# Tuning an antibody Fv against Hfq

The target is Hfq from Spirochaetia, a bacterial RNA chaperone.

Target sequence: MSTRQHRSDQDQIIEKAKKKASRLTLYLKNGVPVRGKVMAHDSHTVYVITDKSPTLVFKHSISSVFPVRHPVPGKP

The site combines a lysine-rich helical stretch (K18, K19, K20), neighboring A21, and strands carrying basic R23 and K37 alongside a largely hydrophobic patch (M39, A40, Y47, I49).

Starting antibody: VH: QVQLVQSGAEVKKPGASVKVSCKAFGYTSTRYFIHWVRQAPGQGLEWVGWIFINNGDTNYAQKFQGRVTMTRDTSISTAYMELSRLRSDDTAVYYCARNNGKYSAFDIWGQGTMVTVSS VL: DIQMTQSPSSVSASVGDRVTIACRASESIGNDLNWYQQRPGKAPQLLIYAASNLQSGVPSRFSGSGSGTDFTLTINSLQPEDFATYYCQQTDSIPFTFGGGTKLEIK

Here is the predicted structure of the unmutated complex.
Amino acid sequence: MSTRQHRSDQDQIIEKAKKKASRLTLYLKNGVPVRGKVMAHDSHTVYVITDKSPTLVFKHSISSVFPVRHPVPGKP
Amino acid sequence: QVQLVQSGAEVKKPGASVKVSCKAFGYTSTRYFIHWVRQAPGQGLEWVGWIFINNGDTNYAQKFQGRVTMTRDTSISTAYMELSRLRSDDTAVYYCARNNGKYSAFDIWGQGTMVTVSS
Amino acid sequence: DIQMTQSPSSVSASVGDRVTIACRASESIGNDLNWYQQRPGKAPQLLIYAASNLQSGVPSRFSGSGSGTDFTLTINSLQPEDFATYYCQQTDSIPFTFGGGTKLEIK
Repeated sequence: MSTRQHRSDQDQIIEKAKKKASRLTLYLKNGVPVRGKVMAHDSHTVYVITDKSPTLVFKHSISSVFPVRHPVPGKP
Repeated sequence: QVQLVQSGAEVKKPGASVKVSCKAFGYTSTRYFIHWVRQAPGQGLEWVGWIFINNGDTNYAQKFQGRVTMTRDTSISTAYMELSRLRSDDTAVYYCARNNGKYSAFDIWGQGTMVTVSS
Repeated sequence: DIQMTQSPSSVSASVGDRVTIACRASESIGNDLNWYQQRPGKAPQLLIYAASNLQSGVPSRFSGSGSGTDFTLTINSLQPEDFATYYCQQTDSIPFTFGGGTKLEIK
């Protein structure tokens, strides 16, 4: 129940970010943060351009998502 | 090396649609984006949108939302841009371009496809 | 949308000259700024990415600088093959907007 609602809310945030190519911080279930521009997603994955390399993240591995409101100077 | 080769010039009447193709050579995966950029005669460059080749996800400039559709066929390494309800100010060269990964800079460009819309 | 303003719109210079082209964003874009060269009848070619990084194969006489809202492209020791139009592009947010271009004429 809460997992399905939480997943739907995450998808809405991810879709909004993708539409603007804006930055999010994705916290993975293992505690690792992934921060970068959301460039694409589908039902199972999110493609994020980070400051190190493009990263494919599986949605089931995401614990939470946070918008980033400022451009990242010197970092993608 | 990676190359992008586009379909030939098109002449259309207002109200018609056009579909431009962009065939990629020399890539080894589908984890890349194809961007579309247009240039009206004697004018600057205008970004239309992108498609992620891996899963077909798209993003369009708001100006084109509702008139543009980007698709791909990974079996023949080809991306497409279709623009509908054409009008004379859609006359332009349409380029496809690949981004260079993390910086979203367009490091490989197709040769361009002239689309002329005239009554 | 983020507007990109280039200046000058055109410039005439001699071989060997130093040329500077400015690009200003309507809001901060960090270093998400690219420069392209377009020769007549050809597709654009990437020169500089992320404000200051020289694309592979581009001569070292080209350089980029700036961050935030104000950026420059500099061509040191202008060569005859540098006759072209130059565009800046922001990739901080969509739509990925281009500057209006600077036409460089060699005289």

Antibody residues are marked VH or VL, and numbering is sequential along each chain. All structures and outcomes here are predictions from a model, and none has been checked by experiment.

## 1. VL S93D

VL S93 only grazes target K20 and K37. Aspartate here is predicted to destabilize the complex, so the start remains the running best. The model cannot place the variant reliably, leaving the cause unclear, but nearby lysines evidently do not guarantee that an acid helps.

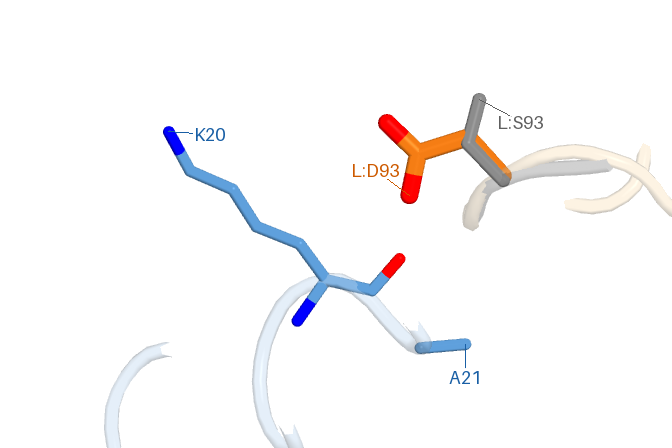
VL S93D overlaid on the earlier pose, with the old side chain gray, the new one orange, and target K20 and A21 blue. Only one of the repeated predictions is pictured each time, with dashes for its possible hydrogen bonds; the text goes by what most predictions agree on, which may be fewer bonds.

## 2. VL D92E

VL D92 forms a salt bridge with target R23, and its backbone hydrogen-bonds to K37. With glutamate, predicted affinity is essentially unchanged, and the mutation is not kept. The longer acid retains the bridge and reaches target H70 but loses the K37 bond, possibly an even trade.

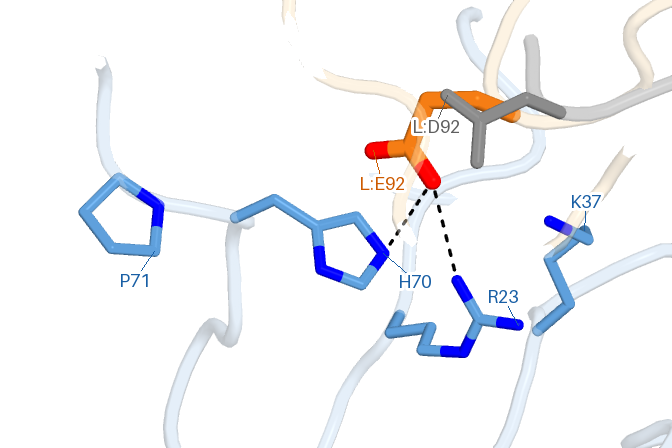
VL D92E with target R23, K37, H70 and P71.

## 3. VH F33L / VL I94A

VH F33 rests against target M39, A40 and Y47, while VL I94 contacts K19 and K20 and pairs with the K20 backbone. Together, the mutations are predicted to stabilize the complex, and this design becomes the running best.

VH L33 keeps the M39 contact, and VL A94 keeps its hold on K20. The pose shifts, adding hydrogen bonds from VH N54 to target Y47 and from VH N59 to the K19 backbone. Smaller side chains may let the antibody settle more comfortably, though neither mutation can be credited alone.

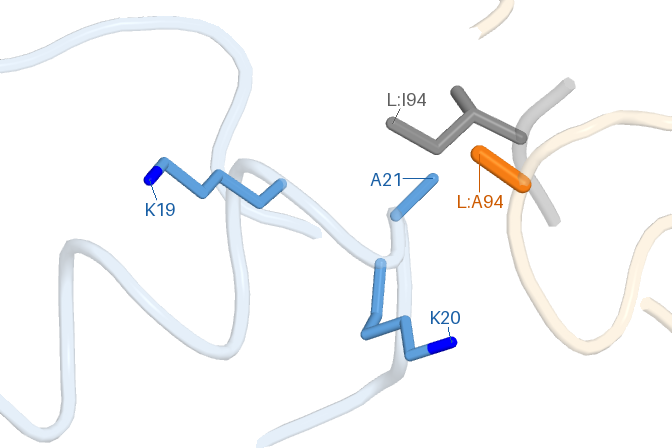
VL I94A with target K19, K20 and A21.

## 4. VH G101L

VH G101 lies just within reach of target I49 and D51. The leucine variant is far less likely to bind, by the model, and is dropped. No reliable structure emerges; the loop may need glycine's flexibility or lack room for a side chain.

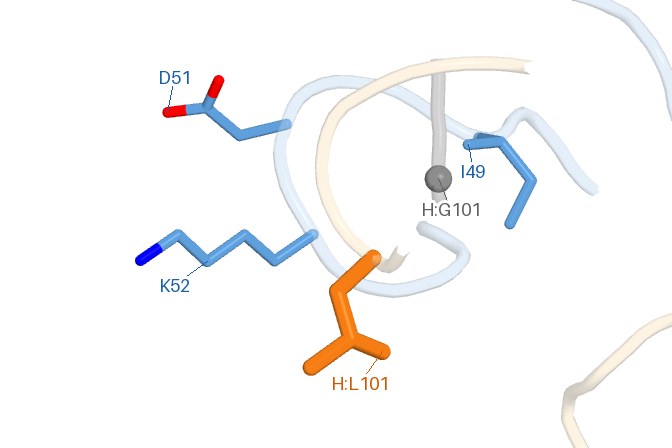
VH G101L overlaid on the earlier pose, with target I49, D51 and K52.

## 5. VL F96L

The ring of VL F96 sits against target A21. Predicted affinity is much lower with leucine, so phenylalanine stays. The new pose is uncertain, but a smaller side chain may fail to fill the space beside that alanine.

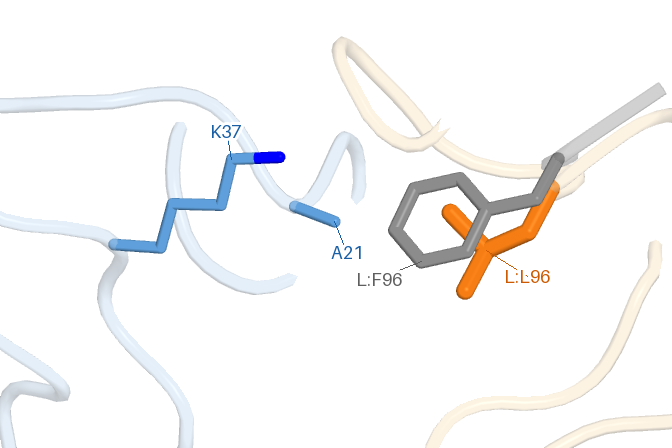
VL F96L with target A21 and K37.

## 6. VH F52I

In the running best, VH F52 covers target M39, A40 and Y47. Isoleucine is predicted to destabilize the complex severely and is rejected. The model finds no dependable arrangement, perhaps because a branched side chain cannot replace a flat ring on this patch.

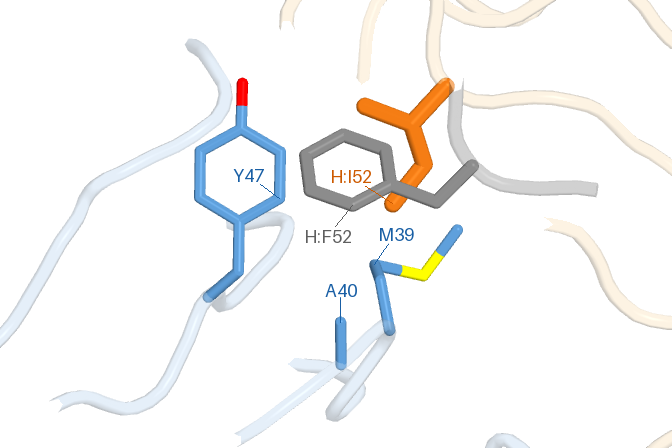
VH F52I with target M39, A40 and Y47.

## 7. VL T91S/A94Y

VL T91 and A94 make backbone hydrogen bonds to target K37 and K20, respectively. By the model, the double mutant is much less likely to bind, and neither change is kept. Tyrosine might crowd the target helix, but without a trustworthy pose or separate variants, the serine could also be responsible.

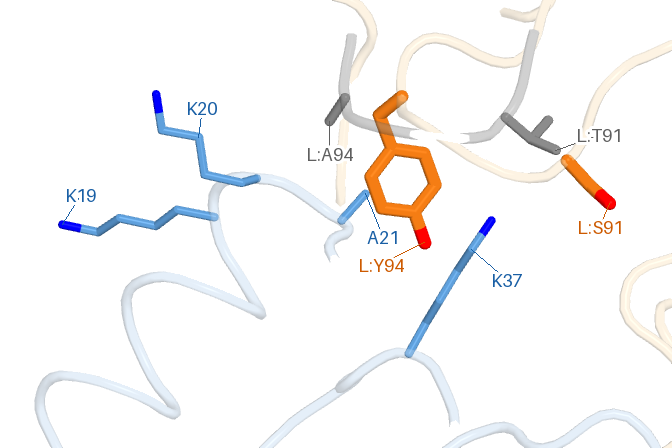
VL T91S/A94Y with target K19, K20, A21 and K37.

## 8. VH S104I

VH S104 makes only glancing contact with target K37. Predicted affinity is much higher with isoleucine, making this the running best.

VH I104 lies against target K37 and M39, probably burying nonpolar surface that serine leaves uncovered. Contacts around target Y47 also rearrange: it gains VH L33 and a hydrogen bond to the VH R31 backbone, while losing its bond to VH N54.

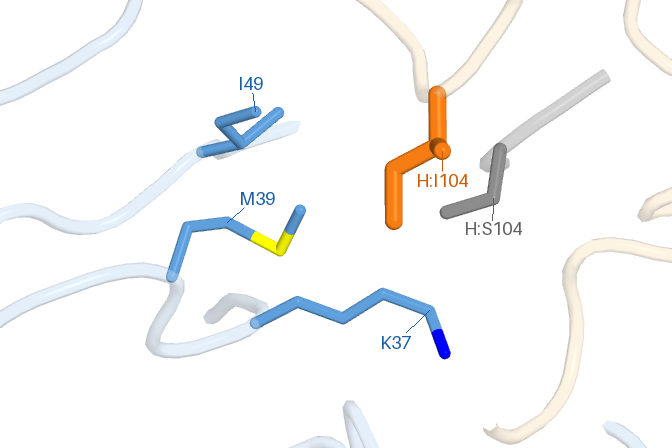
VH S104I with target K37, M39 and I49.

## 9. VL D92Q

VL D92 now engages target K37 through its backbone, without the earlier R23 salt bridge. Glutamine leaves predicted affinity about level and is not adopted. The backbone bond persists and a contact with target P71 appears, suggesting that the charge matters little here.

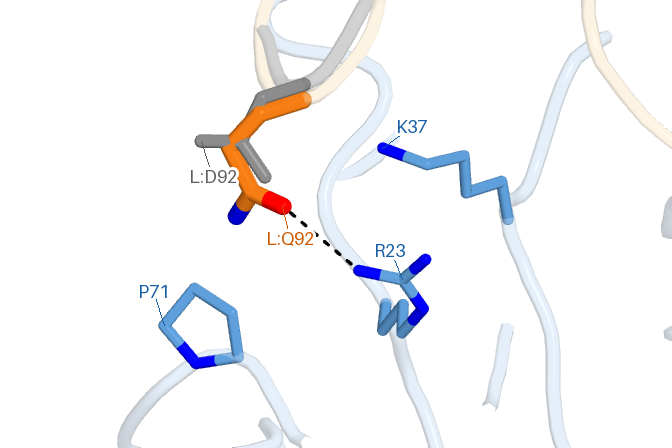
VL D92Q with target R23, K37 and P71.

## 10. VH D57S / VL S93M

VH D57 forms a salt bridge with target K18, contacts A40 and hydrogen-bonds to the H41 backbone; VL S93 touches K20. The pair is predicted to destabilize the complex and is set aside.

VH S57 hydrogen-bonds to K18 but loses the salt bridge and the H41 bond, and VL M93 only skims the target. VH W50 also loses its bond to the target M39 backbone. The eroded polar network is a plausible cause, although the two mutations are not separated.

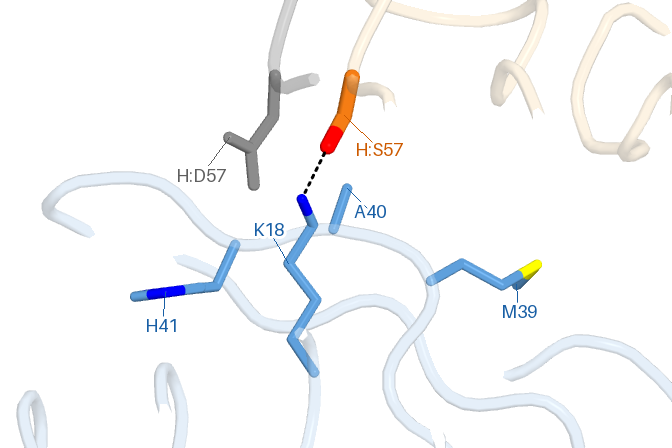
VH D57S with target K18, M39, A40 and H41.

## 11. VH N99Q

VH N99 brushes target I49. With glutamine, the antibody is more likely to bind, by the model, and becomes the running best.

VH Q99 makes only faint contact with target M39 and I49. Elsewhere, VH N55 meets target D42 and VL D32 forms a salt bridge with K37, while VL A94 loses some hydrogen bonding to K20. Local contacts do not explain the gain, which may be indirect.

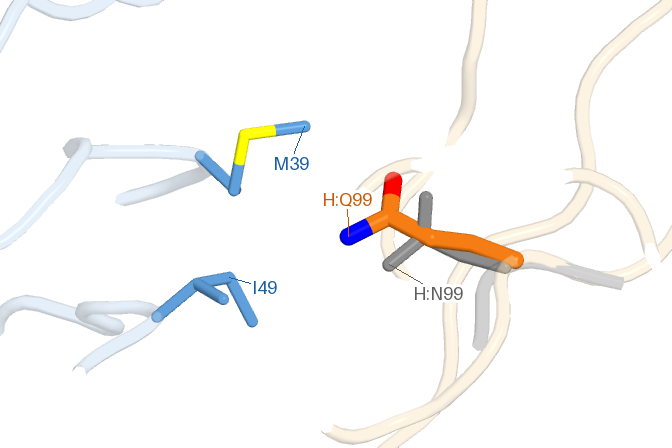
VH N99Q with target M39 and I49.

## 12. VH R31N / VL D32I

VH R31 leans on target L56 and bonds to Y47 through its backbone, while VL D32 pairs with K37. Predicted affinity is lower with these mutations, so both are discarded.

The Y47 bond survives, but the L56 contact goes, as does the contact of VH L33 with Y47. VL D92 takes over the K37 salt bridge, so lost packing may matter more than lost charge, though neither mutation is isolated.

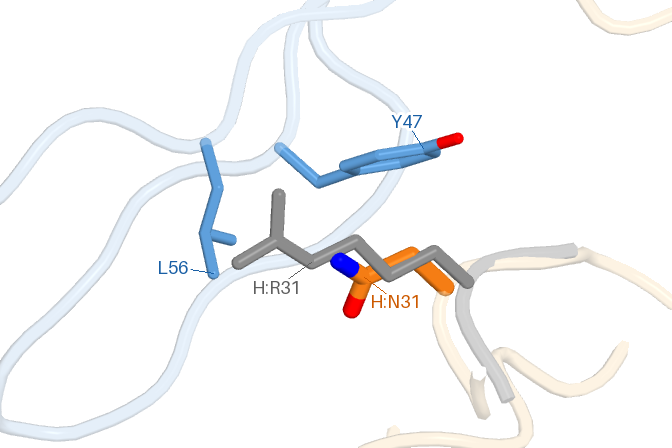
VH R31N with target Y47 and L56.

## 13. VL D32T/F96I

VL D32 bridges to target K37, and VL F96 contacts A21. Replacing both is predicted to destabilize the complex greatly, and the running best stands. No pose is reliable. The result resembles design 5 and fits a need for the ring, although threonine may contribute.

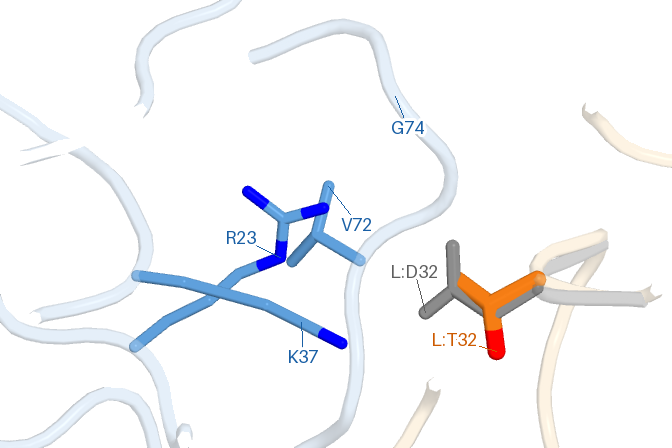
VL D32T overlaid on the earlier pose, with target R23, K37, V72 and G74.

## 14. VH L33F / VL A94G

VH L33 contacts target M39 and Y47, and VL A94 nestles against K20, also bonding backbone to backbone. The model rates this variant less likely to bind, and it is not carried forward.

VH F33 regains target A40, but VH R31 loses its Y47 bond, and VL G94 keeps only the backbone pairing. The larger ring, the missing methyl group or both could account for the decline.

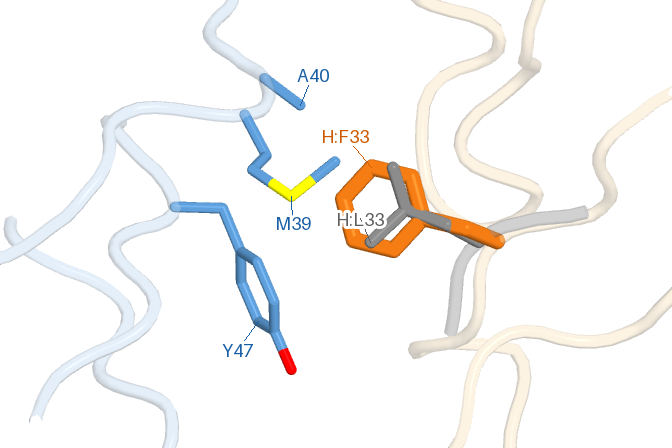
VH L33F with target M39, A40 and Y47.

## 15. VL S93I

VL S93 lightly touches target K20. Isoleucine makes no clear difference to predicted affinity, so serine stays. The new side chain contacts target K20 and S22, but VH N55 leaves D42, and the K37 salt bridge moves from VL D32 to VL D92. These changes may cancel out.

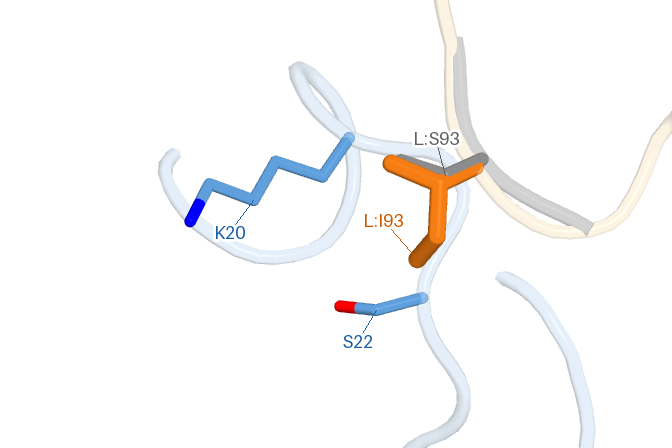
VL S93I with target K20 and S22.

## 16. VL D32L

VL D32 holds the salt bridge to target K37. By the model, the leucine variant is about as likely to bind, and the running best is retained. VL L32 merely grazes target K37 and K75, and VL T91 loses its K37 bond. The salt bridge therefore seems dispensable.

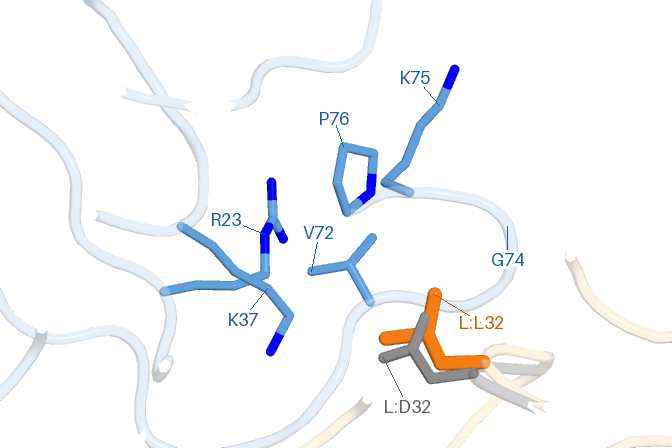
VL D32L with target R23, K37, V72, G74, K75 and P76.

## What the target wants from a binder

The overall best is design 11, carrying VH F33L/N99Q/S104I and VL I94A. Its pose is modelled with confidence, and its predicted affinity is much higher than that of the start.

Final antibody: VH: QVQLVQSGAEVKKPGASVKVSCKAFGYTSTRYLIHWVRQAPGQGLEWVGWIFINNGDTNYAQKFQGRVTMTRDTSISTAYMELSRLRSDDTAVYYCARQNGKYIAFDIWGQGTMVTVSS VL: DIQMTQSPSSVSASVGDRVTIACRASESIGNDLNWYQQRPGKAPQLLIYAASNLQSGVPSRFSGSGSGTDFTLTINSLQPEDFATYYCQQTDSAPFTFGGGTKLEIK

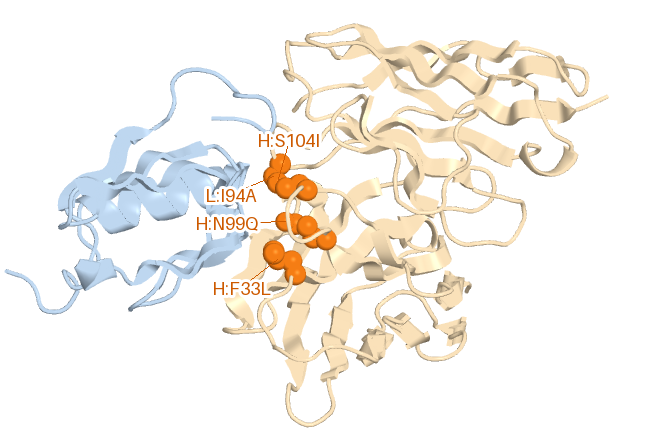
The final complex, with Hfq pale blue, the antibody pale orange, and side chains that differ from the start as orange spheres.

The predictions favor hydrophobic coverage of target A21, M39, A40 and Y47. Aromatic VH W50, VH F52 and VL F96 supply it alongside aliphatic VH L33 and VH I104, the last giving the clearest single gain. Around this core, the model favors an acid at VH 57 facing target K18, glutamine at VH 99, and alanine at VL 94 in combination with VH L33. Backbone hydrogen bonds from VH R31 to target Y47 and from VL 91, 92 and 94 to K37 and K20 line the edges.

VL 32, 92 and 93 tolerate some substitutions without clear predicted benefit. The predictions argue against an acid at VL 93, a bulky replacement for VH G101, and exchanging the rings of VH F52 or VL F96 for aliphatic side chains.